# Nanobody design against Paenibacillus thioredoxin

The target was thioredoxin from Paenibacillus, possibly a single domain of the full protein. The binding site consisted of two helical stretches and a short loop. All structures and outcomes here were computed, and none was tested in the lab.

Target sequence: MAIEEQTEREWLAREKAPREAVFFFTPLCGTCKIGLRMLEIAQAAGADVPIAKININYAPELRDAWRIASVPALVLVRDGEPEQAEYAMRSVDTLYRLLQTFSSS

Starting nanobody (VHH): QVQLVETGGGLVQPGGSLRLSCTASGFTFSNYIMRWVRQAPGKGLEWLSGILPNSDFGTYADSVKGRFTISRDNAKNTLYLQMNSLQPDDTAVYFCAAIRVYYEGGIPELGKYDYWGQGTQVTVSS

Predicted complex (target, then binder):
Amino acid sequence: MAIEEQTEREWLAREKAPREAVFFFTPLCGTCKIGLRMLEIAQAAGADVPIAKININYAPELRDAWRIASVPALVLVRDGEPEQAEYAMRSVDTLYRLLQTFSSS
Amino acid sequence: QVQLVETGGGLVQPGGSLRLSCTASGFTFSNYIMRWVRQAPGKGLEWLSGILPNSDFGTYADSVKGRFTISRDNAKNTLYLQMNSLQPDDTAVYFCAAIRVYYEGGIPELGKYDYWGQGTQVTVSS
Repeated sequence: MAIEEQTEREWLAREKAPREAVFFFTPLCGTCKIGLRMLEIAQAAGADVPIAKININYAPELRDAWRIASVPALVLVRDGEPEQAEYAMRSVDTLYRLLQTFSSS
Repeated sequence: QVQLVETGGGLVQPGGSLRLSCTASGFTFSNYIMRWVRQAPGKGLEWLSGILPNSDFGTYADSVKGRFTISRDNAKNTLYLQMNSLQPDDTAVYFCAAIRVYYEGGIPELGKYDYWGQGTQVTVSS
């Protein structure tokens, strides 16, 4: 499962899954690269929540509506609505548990 | 060198239970993502469950959620799959698979190779 970059417009227009996630980043953010790598490893272990990544510099509507404070941010989305925003990319295990707890809820 | 050996397969009636084991040797088991995958007759591989290194938290395919439980015992270098409420469409060869996680400069990376066991047959039939 790949984490594909989407524009804000693409994401807003797309039919929403019951549970999915959005990873907000900027291109020159080192901690964003580490967080993204952690999410990819979590997917390799079986995390099956679909994840899109969005460049927050070109996502003013989502940034404002979801009150995204900083990047990286992993936002858990239920039926198109944000449920939780995680800013701390602590470890592969914490992100893996977060995603799979969300997937099972 | 690197070896994964599945055991615990067999013939069981619908509604029954089996526990599969996968014993590992030739590598540091606790550094590996472990997974269960099955192949039903005439079908492709179906991923079932996975578990991170040093973790007690598993993930599951929708087809087996609530019926199957993955666990690992790092002291015994053994991975388990508890299978309950088995049905005929669970009939398959069950494989365990391993891939290394390592850290380079604090950044997690995956190893280059997947290691696989030989498989164990599970047959669910009345």

Residues were numbered sequentially along each chain, without an antibody numbering scheme. In the starting model, binder CDR3 residues V101 and I107 to L110 covered target R37, M38, I41 and A44 on the first helix, while I33 of CDR1 met target A44 and A45. CDR2 reached from target A45 and loop residue G46 to the second helix, which carried V92, D93, Y96, R97 and Q100.

## 1. L52W and G58I

With L52W and G58I in CDR2, the modelled interaction got much weaker than in the starting design. Binder L52 had nestled among target A45, V92, D93 and Y96, while G58 only grazed Y96. The variant could not be placed reliably. Crowding was a plausible cause, but either larger side chain could have produced it.

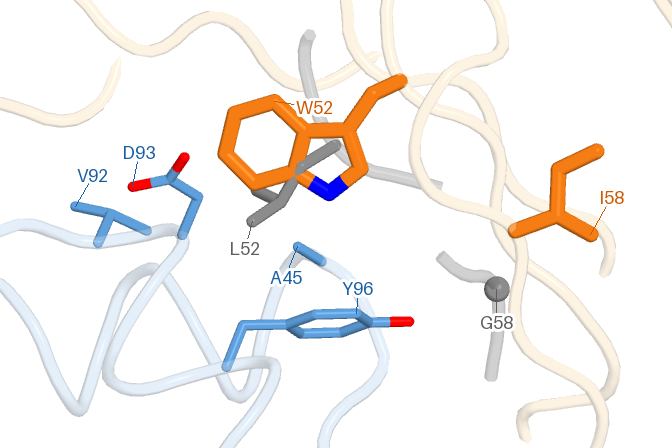
L52W and G58I with target A45, V92, D93 and Y96, with old side chains in gray, new ones in orange and target residues in blue. Dashes in these pictures mark polar contacts in a single prediction; the description keeps to bonds found in a majority of the models.

## 2. L52A, P108N and E109V

Combining L52A, P108N and E109V was predicted to impair binding severely. The mutations shortened the CDR2 leucine, replaced a CDR3 proline lying against target M38 and I41, and removed the acid paired with target R37. No dependable binding geometry emerged, and the three effects could not be separated.

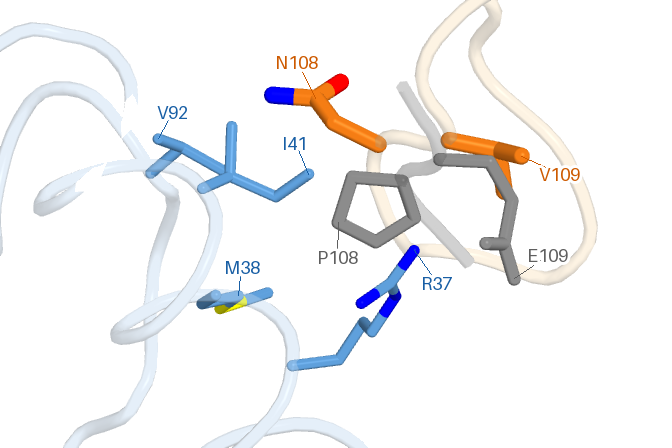
P108N and E109V, overlaid on the earlier pose, with target R37, M38, I41 and V92.

## 3. R35Y, L52F and V101Y

The variant carrying R35Y, L52F and V101Y underperformed badly in silico. Binder R35 had brushed target A44, V101 had rested on target I41, and L52 had bridged the helices. Aromatic rings may have been too bulky here, but the new arrangement was too uncertain to tell.

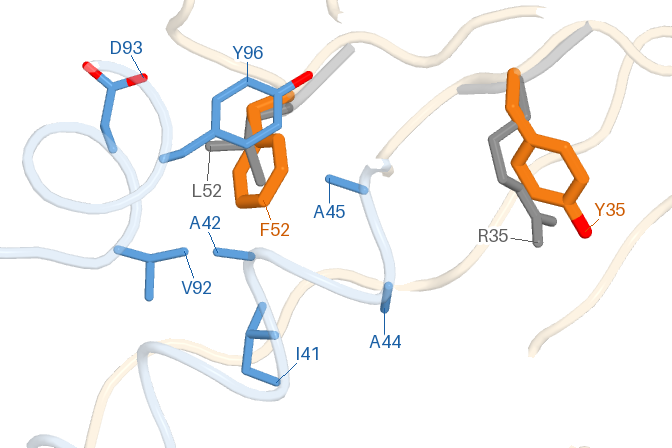
L52F and R35Y, overlaid on the earlier pose, with target I41, A44, A45, V92 and Y96.

## 4. N31D and E109Y

The predicted effect of N31D with E109Y was positive, and this variant became the current lead. Position 31 in CDR1 had no persistent target contact before or after. At 109, a salt bridge to target R37 gave way to tyrosine lying against that arginine. Aromatic rings often pair well with arginine, but neither mutation was tested alone.

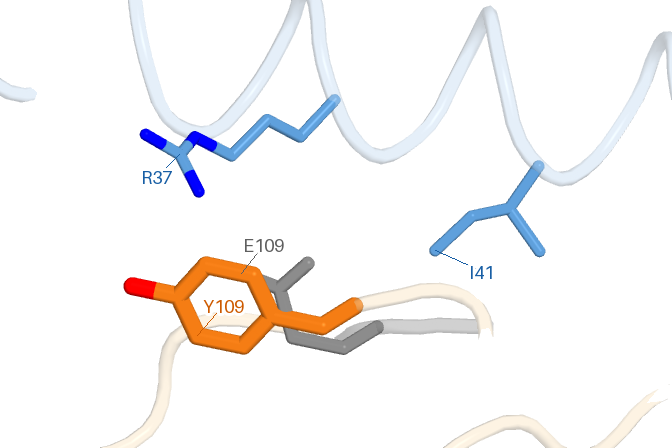
E109Y with target R37 and I41.

## 5. V101F, Y109M and L110M

After the CDR3 mutations V101F, Y109M and L110M, the modelled interaction became far weaker than in the current lead. F101 kept target I41 and added V92, M110 retained target I41 and A44, and M109 only skimmed target R37 and I41. Binder I33 also lost target A44, suggesting that the reshaped loop disturbed the neighbouring fit.

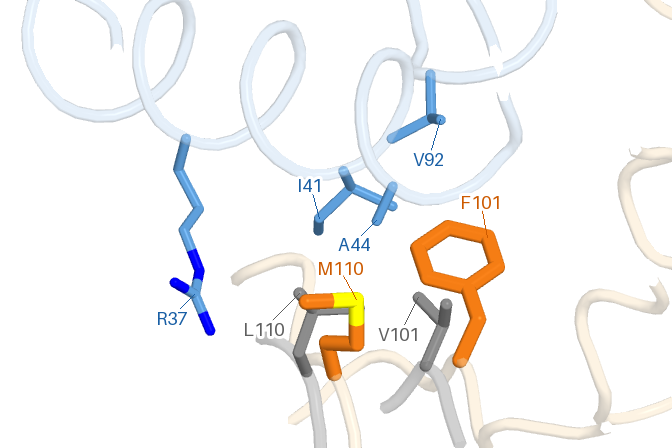
L110M and V101F with target R37, I41, A44 and V92.

## 6. T59D

T59D in CDR2 was predicted to impair binding. Aspartate stayed against target G46, Y96 and Q100 but lost threonine's hydrogen bonds to the A45 and G46 backbone. Binder G58 gained a backbone hydrogen bond to target Q100, while binder G50 lost its bond to Y96 and D56 its salt bridge to R97. A carboxylate cannot donate hydrogen bonds, so it probably suited the nearby backbone carbonyls poorly.

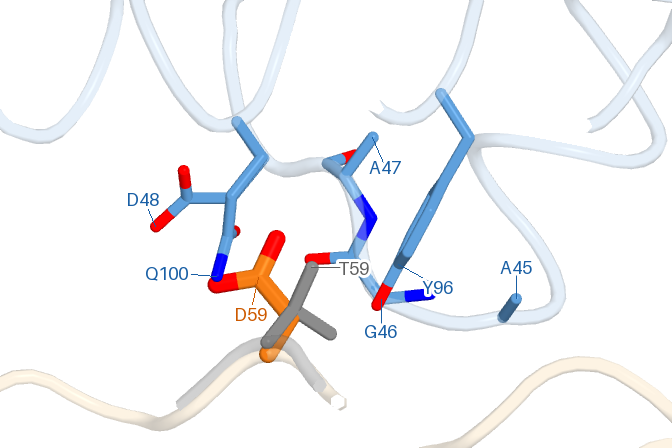
T59D with target A45, G46, D48, Y96 and Q100.

## 7. I33F

I33F in CDR1 had a strongly negative predicted effect. Isoleucine had sat against target A44 and A45, whose small side chains let the binder approach the helix closely. The ring may not have fitted that gap, although no trustworthy model of the complex was obtained.

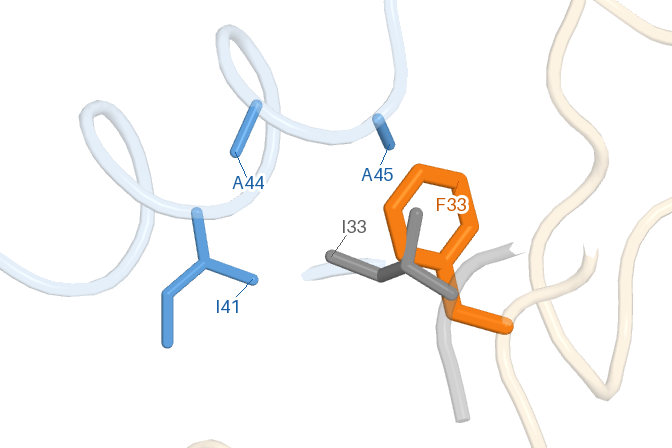
I33F with target I41, A44 and A45.

## 8. Y109N

Y109N left the modelled interaction essentially unchanged, and the current lead kept tyrosine. Asparagine made only glancing contact with target R37 and I41, so the ring's packing against R37 appeared dispensable. The gain in trial 4 may therefore have come from removing glutamate or from N31D.

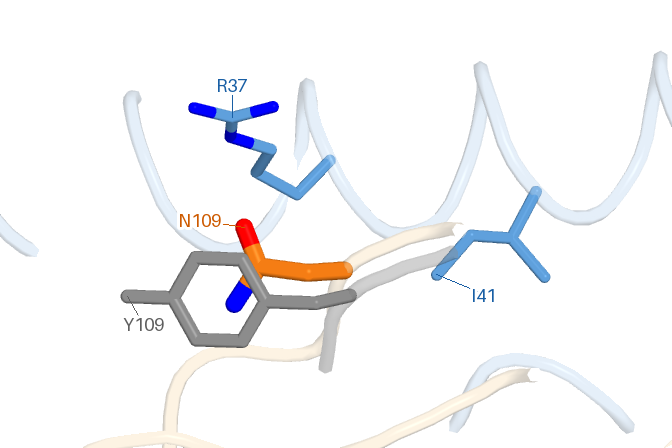
Y109N with target R37 and I41.

## 9. I33W

I33W underperformed the current lead by a wide margin in silico. Tryptophan kept target A45 but lost A44. Binder Y103 and P108 gained hydrogen bonds to target V92 and R37, respectively, yet binder G50 and F57 lost their contacts with Y96, and L52 lost V92. Together with I33F, this suggested that a large ring here unseated the binder.

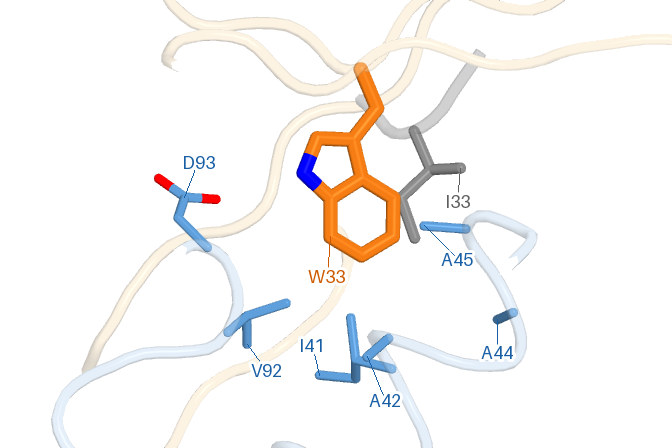
I33W with target I41, A44, A45 and V92.

## 10. Y103M and L110D

The CDR3 pair Y103M and L110D was predicted to impair binding greatly. Y103 had made only marginal contact with target V92, whereas L110 had covered target I41 and A44. Placing a charge on that hydrophobic patch seemed the likelier cause, but the mutations were not separated and the variant found no well-defined position.

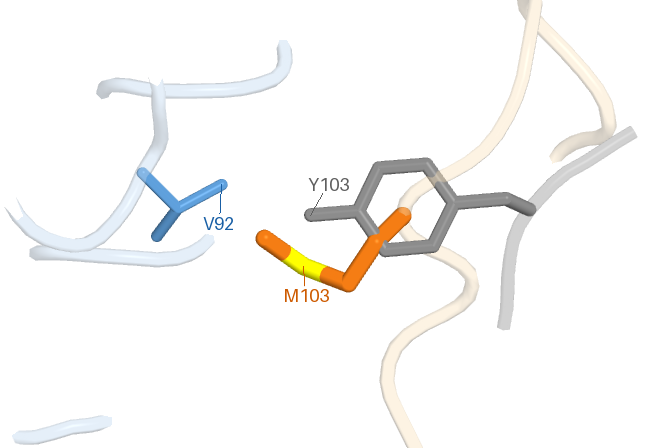
Y103M, overlaid on the earlier pose, with target V92.

## 11. L52R and Y103F

L52R with Y103F made the modelled interaction much weaker and left the binder's placement uncertain. Y103F removed just a hydroxyl from a residue at the fringe of target V92. L52R put a long, charged side chain where leucine had met target A45, V92 and Y96, probably a poor match despite the adjacent D93.

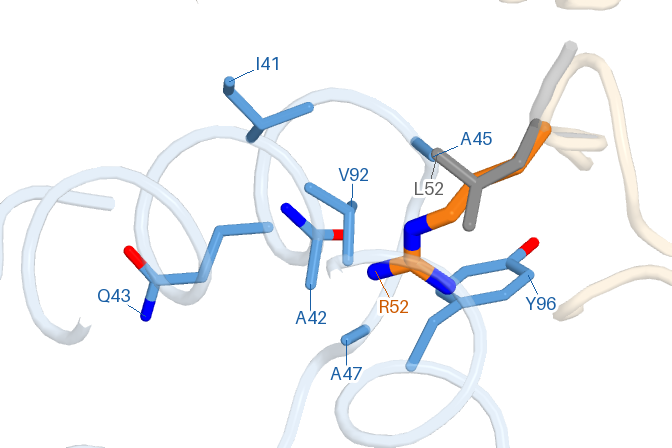
L52R, overlaid on the earlier pose, with target I41, A45, V92 and Y96.

## 12. L52W

For L52W alone, the predicted effect was strongly negative. Tryptophan reached the same target residues as leucine and added a hydrogen bond to the A45 backbone, while CDR3 gained contacts with target V92 and R37. However, binder I33 lost target A44, G50 its hydrogen bond to target Y96, and D56 its salt bridge to target R97. The ring apparently fitted only by displacing its neighbours.

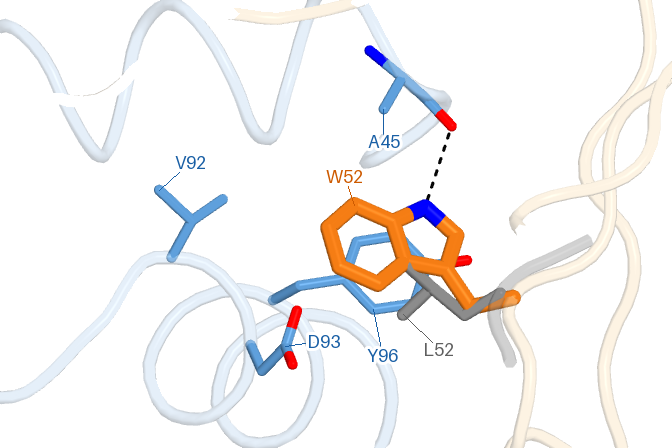
L52W, with the old binder overlaid on the new pose, beside target A45, V92, D93 and Y96.

## 13. N54T

N54T in CDR2 was predicted to improve binding and was carried into the current lead. Asparagine had made no lasting target contact, whereas threonine formed a hydrogen bond with target D93. A hydroxyl is a good donor to a carboxylate, and this bond, made without extra bulk, probably explained the gain.

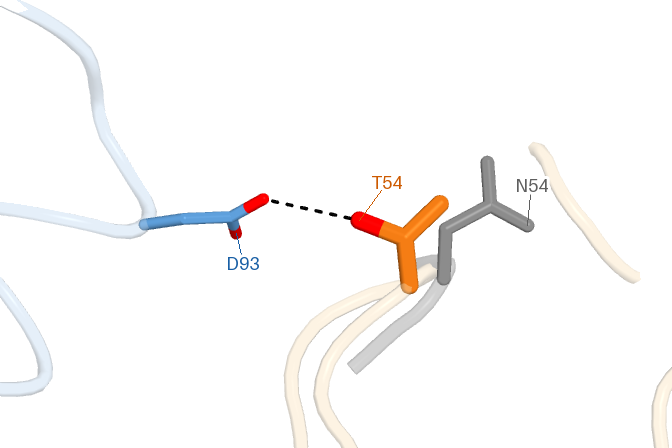
N54T with target D93.

## 14. T59N

The predicted effect of T59N was about neutral, so threonine stayed. Asparagine held on to target G46 and Y96 but gave up Q100 and the hydrogen bonds to the A45 and G46 backbone. Those bonds thus seemed expendable, which pointed to charge as the trouble with the similarly sized aspartate in trial 6.

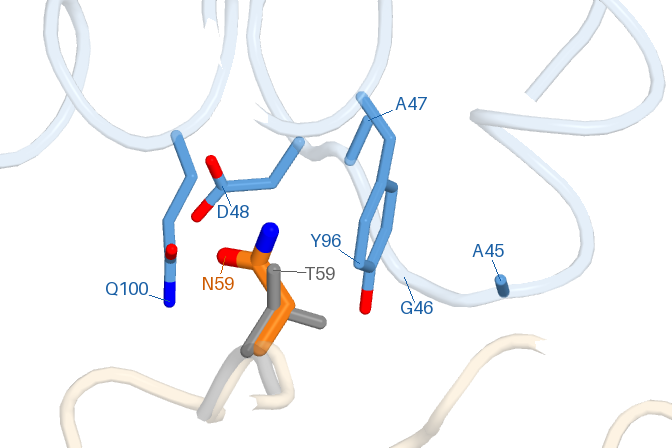
T59N with target A45, G46, Y96 and Q100.

## 15. S55T, T59H and K112E

The combination of S55T, T59H and K112E outperformed the current lead in silico and replaced it. Position 55 still only grazed target D93 and Y96, and 112 still had no consistent contact. H59 lost threonine's bonds to the target A45 and G46 backbone but kept packing against G46, Y96 and Q100, reached A47 and L99, and hydrogen-bonded to the Y96 and Q100 backbone. Fuller packing between loop and helix was a plausible explanation, though no variant isolated T59H.

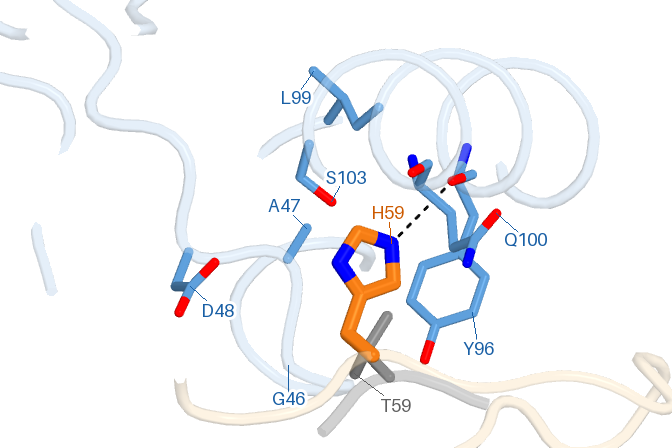
T59H with target G46, A47, Y96, L99 and Q100.

## 16. R35L and G50E

With R35L and G50E, the modelled interaction weakened sharply. Binder R35 had only brushed target A44, while the G50 backbone had hydrogen-bonded to target Y96. So close an approach may have left no room for glutamate, but the complex was poorly defined and R35L may also have contributed.

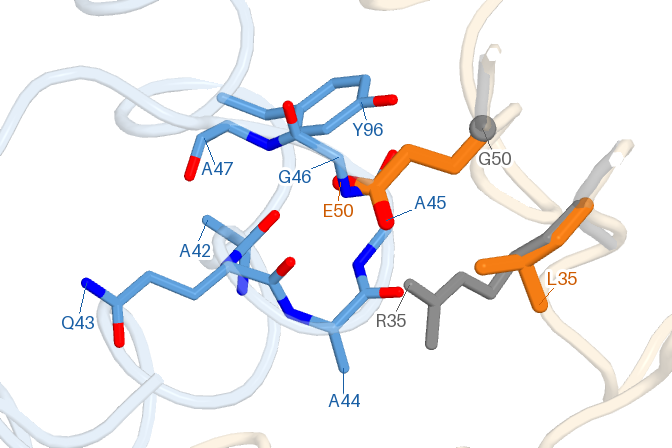
G50E and R35L, overlaid on the earlier pose, with target A44, A45, G46 and Y96.

## Final design and target preferences

The best design came from trial 15 and carried N31D, N54T, S55T, T59H, E109Y and K112E. It far outperformed the starting nanobody in silico, and its interface was predicted with confidence.

Final sequence: QVQLVETGGGLVQPGGSLRLSCTASGFTFSDYIMRWVRQAPGKGLEWLSGILPTTDFGHYADSVKGRFTISRDNAKNTLYLQMNSLQPDDTAVYFCAAIRVYYEGGIPYLGEYDYWGQGTQVTVSS

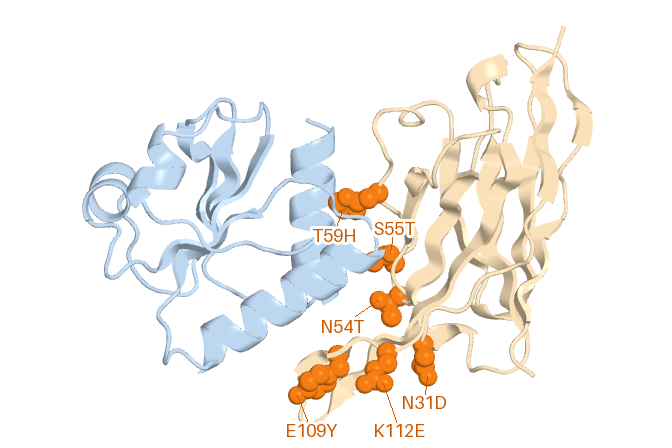
The whole final complex, with the target in pale blue, the binder in pale orange and side chains that differ from the start as orange spheres.

The predictions favored medium-sized aliphatic side chains at the centre of the interface: binder I33 on target A44 and A45, L52 among target A45, V92 and Y96, and V101 and L110 on target I41. The evidence was firmest at 33 and 52, where single mutations were tried.

Around that centre, they favored threonine at binder position 54 as a hydrogen-bond partner for target D93, and a polar, non-acidic residue at 59, where histidine reached furthest between loop and helix. Position 109 accepted tyrosine or asparagine and needed no salt bridge to target R37.

The models argued against large aromatics at binder positions 33 and 52 and aspartate at 59. Less certainly, they also argued against charge at 52 or 110 and against replacing G50. New contacts did not pay off when they came at the expense of CDR2's hold on target Y96.